Nanobody variants against Arabidopsis pyridoxal reductase PLR1

The target is the chloroplastic pyridoxal reductase (PLR1) of Arabidopsis thaliana.

Target sequence: CSNNTSNITTFKPLKLPLFWPWQKVKMGPLSVSPMGFGTWAWGNQLLWGYQTSMDDQLQQAFELALENGINLFDTADSYGTGRLNGQSERLLGKFIKESQGLKGKQNEVVVATKFAAYPWRLTSGQFVNACRASLDRLQIDQLGIGQLHWSTASYAPLQELVLWDGLVQMYEKGLVRAVGVSNYGPQQLVKIHDYLKTRGVPLCSAQVQFSLLSMGKEQLEIKSICDELGIRLISYSPLGLGMLTGKYSSSKLPTGPRSLLFRQILPGLEPLLLALSEIAKKRGKTMPQVAINWCICKGTVPIPGIKSVRHVEDNLGALGWKLTNDEQLQLEYAAKESPKSMIQNIFQTR

Starting nanobody (VHH), numbered sequentially along the chain: QVQLVETGGGLVQPGGSLRLSCTASGFTFSNWAMHWVRQAPGKGLEWLSGITPSGGTTSYADSVKGRFTISRDNAKNTLYLQMNSLQPDDTAVYFCARETQHRGYHGFFDYWGQGTQVTVSS

The predicted pose of the binder on its target:
Amino acid sequence: CSNNTSNITTFKPLKLPLFWPWQKVKMGPLSVSPMGFGTWAWGNQLLWGYQTSMDDQLQQAFELALENGINLFDTADSYGTGRLNGQSERLLGKFIKESQGLKGKQNEVVVATKFAAYPWRLTSGQFVNACRASLDRLQIDQLGIGQLHWSTASYAPLQELVLWDGLVQMYEKGLVRAVGVSNYGPQQLVKIHDYLKTRGVPLCSAQVQFSLLSMGKEQLEIKSICDELGIRLISYSPLGLGMLTGKYSSSKLPTGPRSLLFRQILPGLEPLLLALSEIAKKRGKTMPQVAINWCICKGTVPIPGIKSVRHVEDNLGALGWKLTNDEQLQLEYAAKESPKSMIQNIFQTR
Amino acid sequence: QVQLVETGGGLVQPGGSLRLSCTASGFTFSNWAMHWVRQAPGKGLEWLSGITPSGGTTSYADSVKGRFTISRDNAKNTLYLQMNSLQPDDTAVYFCARETQHRGYHGFFDYWGQGTQVTVSS
């Protein structure tokens, strides 16, 4: 009726969060948002076309994530191409320090970084010094999660024990609130869990490639072990470097070196991409939102990358809803029918 | 230890051709996708081309498509880049690079050669 003139007030209604506080997930002593963001693209000139002129947009994207309740940001001491080595950590530190929304609350952000298992890191003290260097680049006094980036078990098993002792020391010295690993397979994951446990250090997270393109028997075994041992799985590349977005086709490839990989894999993904598209349409969502939501539904914490404000806006739409069990099974079946998938990282152990 | 060694660079006039080679050792070359990347003076890294382990699929940056051809000889552990119709803006150090199966950690490439200089000047 004509009396439905709205009360036009200057009061802005409170913005409801994309997820409630009880939907945060436990990661050892940490409470993290059900999705985080990765910073691999920050300083990556070759794969992602990074230029310093992009920093303002990256900062705006970071702020948007914070405003919507995201508190987990994953980086690594090896992120950045060539002379920009370490640039990802520097940018993240800058954005945290400059954030008006974090004023007085900077330690509520969970910074997860990774320390490369470089061949010159041969003592536990050297590994601890890598953590101190990361803290310096980040301009913070303590990490949320310190992670060993990959195992050296397959080529330098004695080095690995030294790196494990380094993780213990980082924890004992209070440089990190929690300890994690990346690219650990099922057997090595159990070994490091037990090693740290006997030294009073809980293993809180494991980070592996996990997505509708990377959910084979070994990845599922890793997930099962994590569930059994109380380790939170962090899913990297939840969108398969962009293959699950619906943005590309055989006639519309990404620029740069990803084009070779897409030429090989994307044509074989038709059953999966159709299923993603159908569910996205039915739910009023985008294909990336469905793919990320699937990772969340599997009990993992996905960390899609931050490249732009628009990408963060879209990825945030993965929160606040859940795929039904039937929709999850449909996606998983379509993934199995697809003749191609992403191969695992060669550093992932058994 | 993985090693990649580029050869075949040099000085060439505009419109000329060069063939670069990259000899690989320390790994099973035929199992790895390989790429060519260049760095012009004062500029960042530019990806040029990639080739699958078998050699059955190739891909090219728009800037070199039609002028450059990537190929490989797995029996000789050698990667090639045939460069035709060279122009002054092709002047750069050219690197061969091995595509990592370790996505998200060292960028997209895990090992690089030391590079070979290509100079296109009249």

Every structure and outcome described here comes from computational prediction, and none has been measured.

The first mutant carries Y105I in CDR3. The binder's Tyr105 lies against target Lys114, His149, Asn183 and Tyr236, hydrogen bonding to the last two and, through its backbone, to Ser78. Predicted stability is essentially unchanged, so the starting design remains the template, the best design so far. Ile105 keeps the backbone bond and touches target His149, Trp150 and Phe347, while its neighbors in the loop gain backbone bonds to target Asn345 and His149. These gains may offset the loss of the tyrosine's hydrogen bonds.

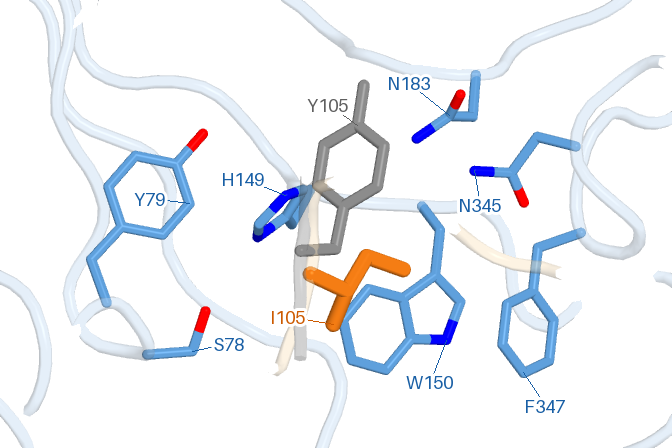
Y105I, with the old side chain in gray, the new one in orange and target residues, including Ser78, His149, Trp150 and Asn183, in blue. Here and below, any dashes link polar atoms that lie close in one sampled model; the discussion ignores those that don't recur across predictions.

G50I adds a branched side chain in CDR2, where the binder's Gly50 only grazes target Leu260. The mutation is predicted to destabilize the complex severely and is dropped. The nanobody can no longer be placed reliably on the target, so there are no new contacts to interpret. Possibly this position has no room for a large side chain.

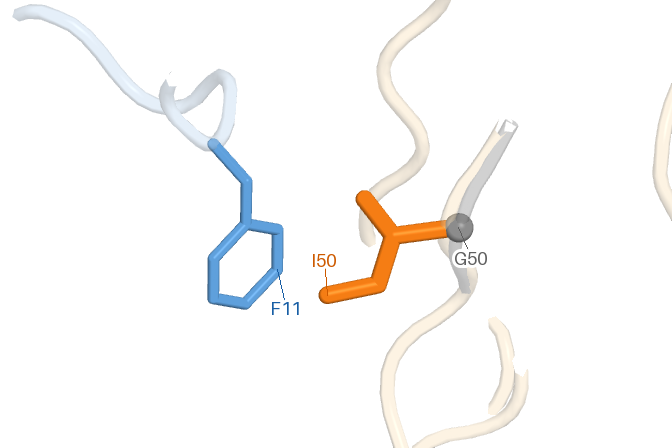
G50I, with the old binder laid onto the new pose and target Phe11 drawn.

In CDR3, F108V shrinks a phenylalanine that rests on target Leu47 and Pro257. A slight destabilization is predicted, and the template keeps Phe108. Val108 makes only glancing contact with target Trp40 and Asn44, and the binder shifts. Its Gln101 loses a backbone bond to target Ile346, while its Arg103 gains contacts with target Ile343 and Gln344. Valine is probably too short to reach the nonpolar patch, with the new contacts making up part of the loss.

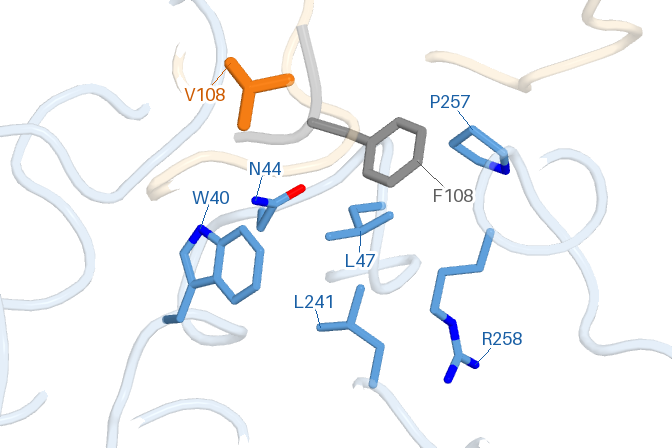
F108V among target Trp40, Asn44, Leu47 and Pro257.

F108W enlarges the same ring beside target Leu47 and Pro257. This is predicted to stabilize the complex greatly, and the mutant becomes the template. Trp108 retains both contacts and also reaches target Leu241, Arg258 and Leu261. The broader indole appears to fill a largely hydrophobic space that phenylalanine fills only partly and valine misses.

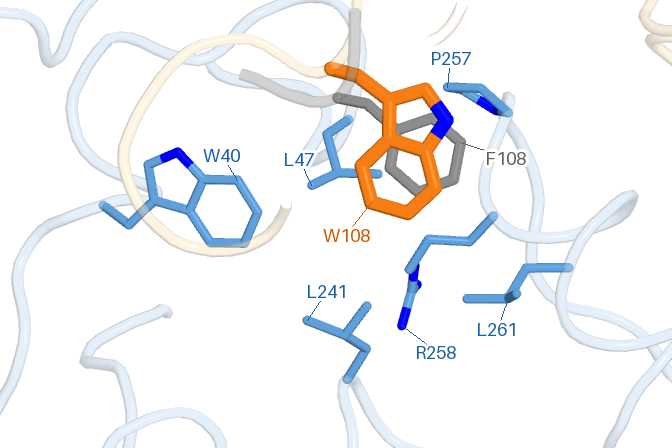
F108W with target Leu47, Leu241, Pro257, Arg258 and Leu261.

The next mutant pairs T52Y in CDR2 with G107S in CDR3. The binder's Thr52 touches target Leu260 and Gln264, whereas Gly107 has no lasting partner on the target. Together the mutations are predicted to destabilize the complex, and neither is kept. Tyr52 holds on to Gln264 but loses Leu260, and Ser107 finds no steady contact. Despite some gains elsewhere, a compact threonine may fit this surface better, or the loop may miss glycine's flexibility. The two effects cannot be separated.

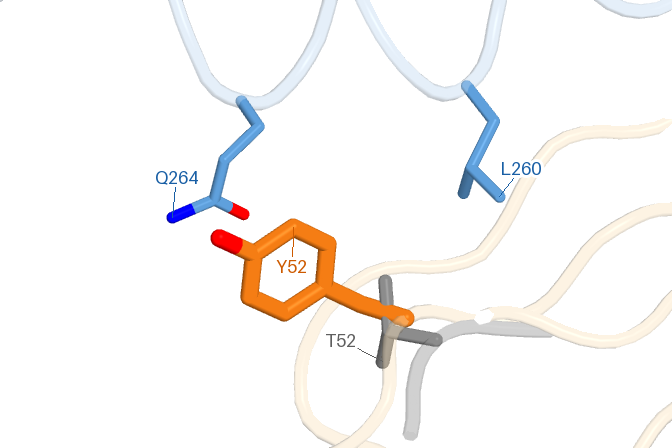
T52Y beside target Leu260 and Gln264.

I51W replaces a CDR2 isoleucine that has only marginal contact with target Leu260. The prediction is a much less stable complex, so the template stands. Trp51 engages Leu260 no more closely, and the binder's His35 loses its contacts with target Pro257 and Leu260. This isoleucine usually faces into the body of a nanobody, so a bulky replacement may distort the surrounding binding surface.

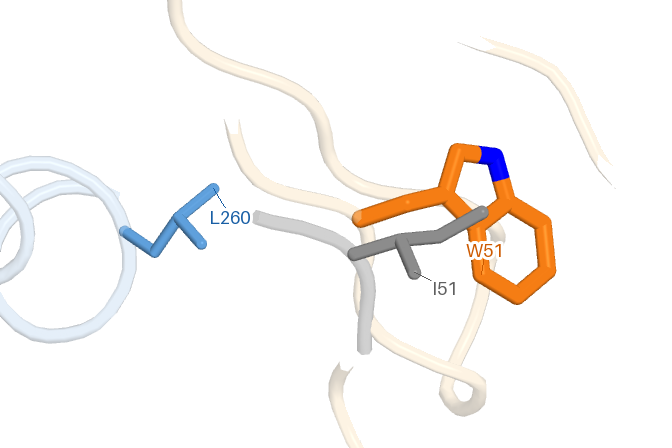
I51W and target Leu260.

Q101Y and G107D both fall in CDR3. The binder's Gln101 lies against target Ile346 and shares a backbone-to-backbone hydrogen bond with it, while Gly107 has no regular contact. The pair is predicted to stabilize the complex, and both mutations join Trp108 in the template. Tyr101 lacks the backbone bond in this model but spans target Ile343 and Ile346, a nonpolar surface that plausibly suits an aromatic ring. Asp107 does not engage the target consistently, but it could influence the loop's shape, so the gain belongs to the pair.

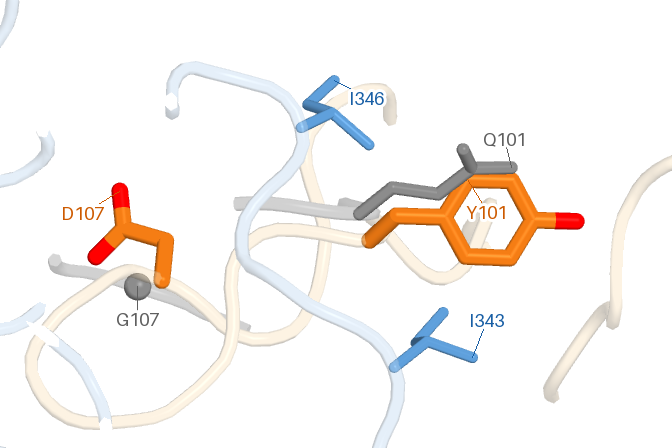
Q101Y and G107D with target Ile343 and Ile346.

R103M and W108M put two methionines into CDR3. The binder's Arg103 skims target Gln209, Tyr236, Leu241, Leu261, Met342 and Asn345, and Trp108 sits among target Leu47, Leu241, Pro257, Arg258 and Leu261. Destabilization is predicted, and the mutant is set aside. Met103 settles against target Trp40, Tyr236, Ser237 and Leu241, but Met108 retains only Leu47 and Pro257, just as phenylalanine did. Losing the indole's reach probably outweighs anything gained at position 103.

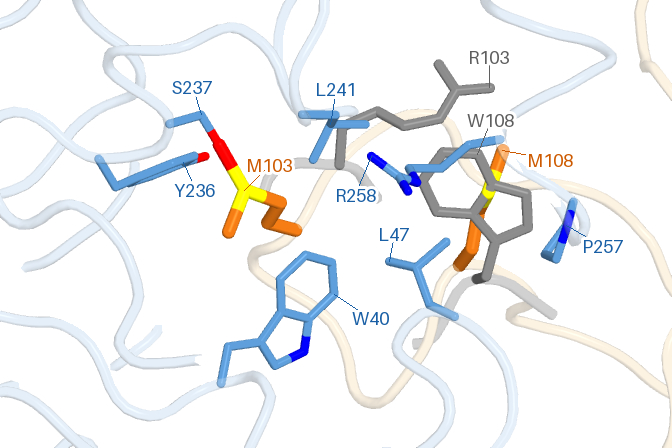
R103M and W108M among target Trp40, Leu47, Tyr236, Leu241 and Pro257.

Another mutant combines W47Y in the framework with G50F in CDR2. The binder's Trp47 covers target Gly256 and Pro257, and Gly50 sits at the edge of contact with target Leu260. These changes are predicted to destabilize the complex strongly and are not carried forward. No dependable binding arrangement emerges. The resemblance to G50I suggests crowding at position 50, although the smaller ring at 47 may contribute.

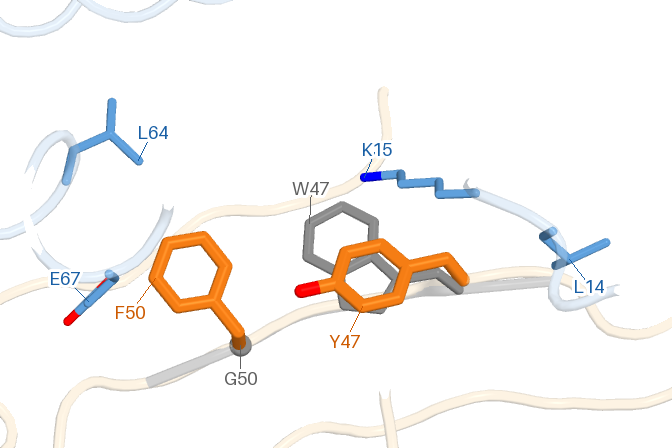
W47Y and G50F, with the old binder laid onto the new pose and target Leu14, Lys15, Leu64 and Glu67 drawn.

R103W comes together with H106K in CDR3. The binder's Arg103 has only loose contacts, including target Tyr236, Leu241 and Leu261, and His106 leans on target Trp150. The complex is predicted to be stabilized, making this mutant the new template. Trp103 fits against target Tyr236, Leu241, Leu261, Ile343 and Asn345, with a hydrogen bond to the backbone of Ile343 and another from its own backbone to Asn345. Lys106 touches target Ser78, hydrogen bonds to Asn85 and makes a backbone bond to Asn44. The backbone bond between binder position 101 and target Ile346 also returns. An indole likely suits the mostly nonpolar site and a flexible amine the polar one, though neither mutation is tested alone.

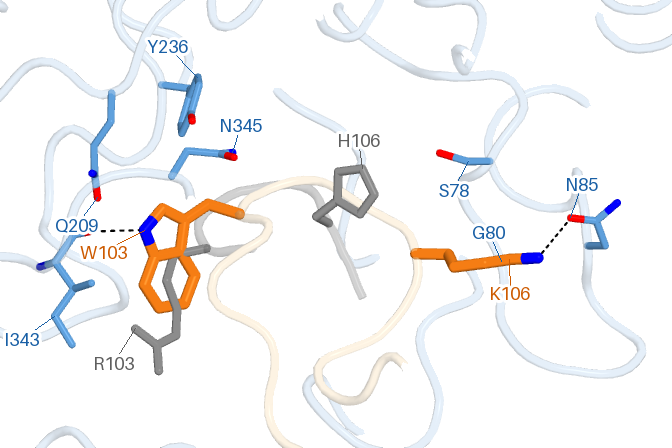
R103W and H106K with target Ser78, Asn85, Tyr236, Ile343 and Asn345.

W103V and K106Y revisit those positions, replacing the tryptophan between target Tyr236, Leu261 and Ile343 and the lysine bonded to target Asn44 and Asn85. This combination is predicted to destabilize the complex, so Trp103 and Lys106 stay. Val103 touches target Trp40, Tyr236 and Leu241 but falls short of Leu261, Ile343 and Asn345. Tyr106 turns to target Trp150 and Phe347. Both positions lose their hydrogen bonds, which may account for the decline.

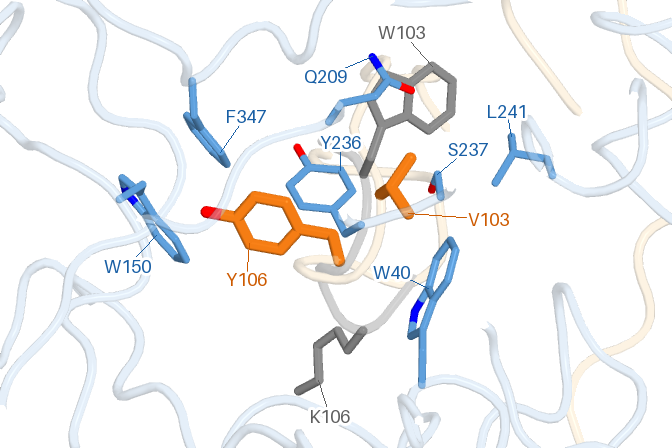
W103V and K106Y among target Trp40, Trp150, Tyr236, Leu241 and Phe347.

I51F and Y101S alter two different loops. The binder's Ile51 just brushes target Leu260, while Tyr101 rests on target Ile343 and shares a backbone bond with Ile346. A large destabilization is predicted, and the template is unchanged. Phe51 still hardly meets Leu260, and Ser101 has only faint contact with target Ile346 and Phe347. The binder's His35 loses target Pro257, as it did with I51W, and Trp103 loses target Tyr236. Extra bulk at 51 and the missing ring at 101 could each be responsible.

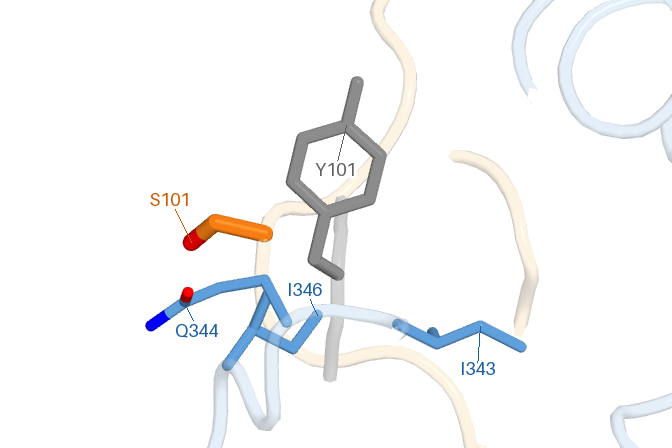
Y101S beside target Ile343, Gln344 and Ile346.

Y101L and G104I introduce aliphatic side chains into CDR3. The binder's Tyr101 engages target Ile343 and Ile346, and the backbone of Gly104 hydrogen bonds to target Tyr79 and His149. The mutations are predicted to destabilize the complex sharply, and both are discarded. Leu101 keeps the bond to Ile346 but loses Ile343. Ile104 meets target Trp40 and Tyr236 and gives up the glycine's hydrogen bonds, while the binder's Trp103 and His102 lose target Tyr236 and Trp150, respectively. A branched side chain at 104 may push the loop out of position, though the change at 101 could share the blame.

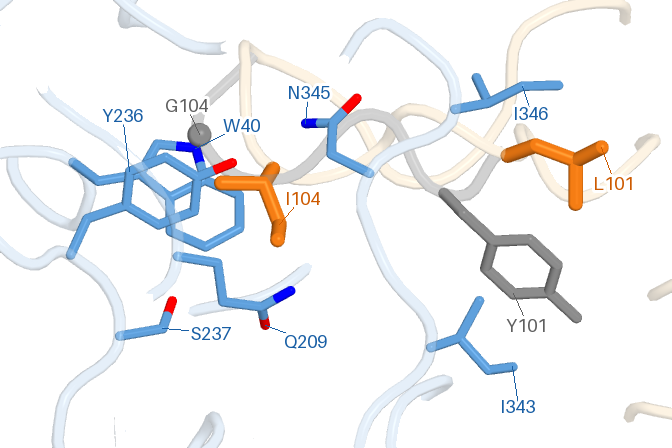
G104I and Y101L with target Trp40, Tyr236, Ile343 and Ile346.

T52R and W103R place arginines in CDR2 and CDR3. The binder's Thr52 contacts target Leu260 and Gln264, and Trp103 occupies the site lined by target Tyr236, Leu241, Leu261, Ile343 and Asn345. The complex is predicted to be heavily destabilized, and the template is retained. The binder's placement is too uncertain for contacts to explain the result. Earlier templates accommodate Arg103, which suggests that a long, charged side chain at 52 adds to the cost of losing the tryptophan.

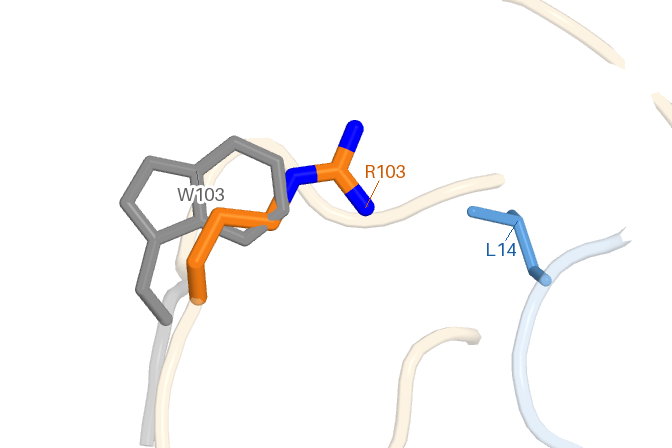
W103R, with the old binder laid onto the new pose and target Leu14 drawn.

The best design overall carries Q101Y, R103W, H106K, G107D and F108W, all in CDR3. It is predicted to form a far more stable complex than the starting nanobody, and its interface is modelled with confidence.

Final sequence: QVQLVETGGGLVQPGGSLRLSCTASGFTFSNWAMHWVRQAPGKGLEWLSGITPSGGTTSYADSVKGRFTISRDNAKNTLYLQMNSLQPDDTAVYFCARETYHWGYKDWFDYWGQGTQVTVSS

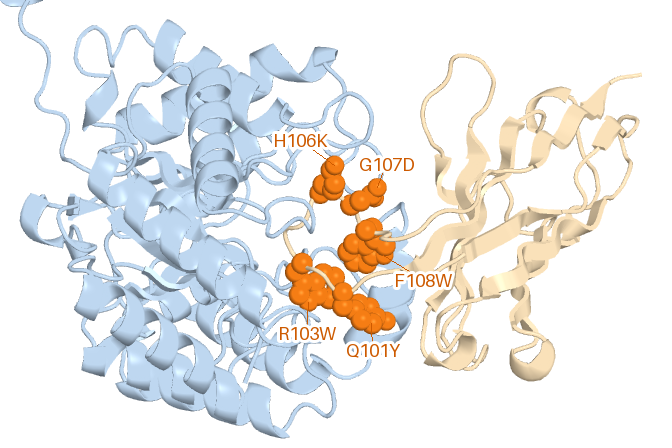
The whole final complex, with the target in pale blue, the binder in pale orange and the side chains that differ from the start as orange spheres.

Against PLR1, the predictions favor a CDR3 that brings large aromatic side chains to the target's nonpolar surfaces. The clearest case is the binder's Trp108, which reaches from target Leu47 to Leu241, Pro257 and Leu261 and is the only retained mutation tested alone. Paired mutations support tryptophan at 103, between target Tyr236 and Ile343, and tyrosine at 101, against Ile343. They also support lysine at 106, near the polar target residues Asn44, Ser78 and Asn85. The binder's Asp107 has no clear contact role, and position 105 accepts isoleucine as readily as tyrosine in the starting design.

Outside CDR3, the favored binder keeps His35, Trp47, Thr52, Thr57 and Ser59 along the mostly helical target stretch from Gly256 to Gln264, with a compact side chain at 52. The predictions argue most directly against added bulk at binder positions 50 and 51 and against a small side chain at 108. With the caution due to paired mutations, they also disfavor large residues at 52, giving up the rings at 101 and 103, and crowding Gly104, whose backbone bonds to target Tyr79 and His149.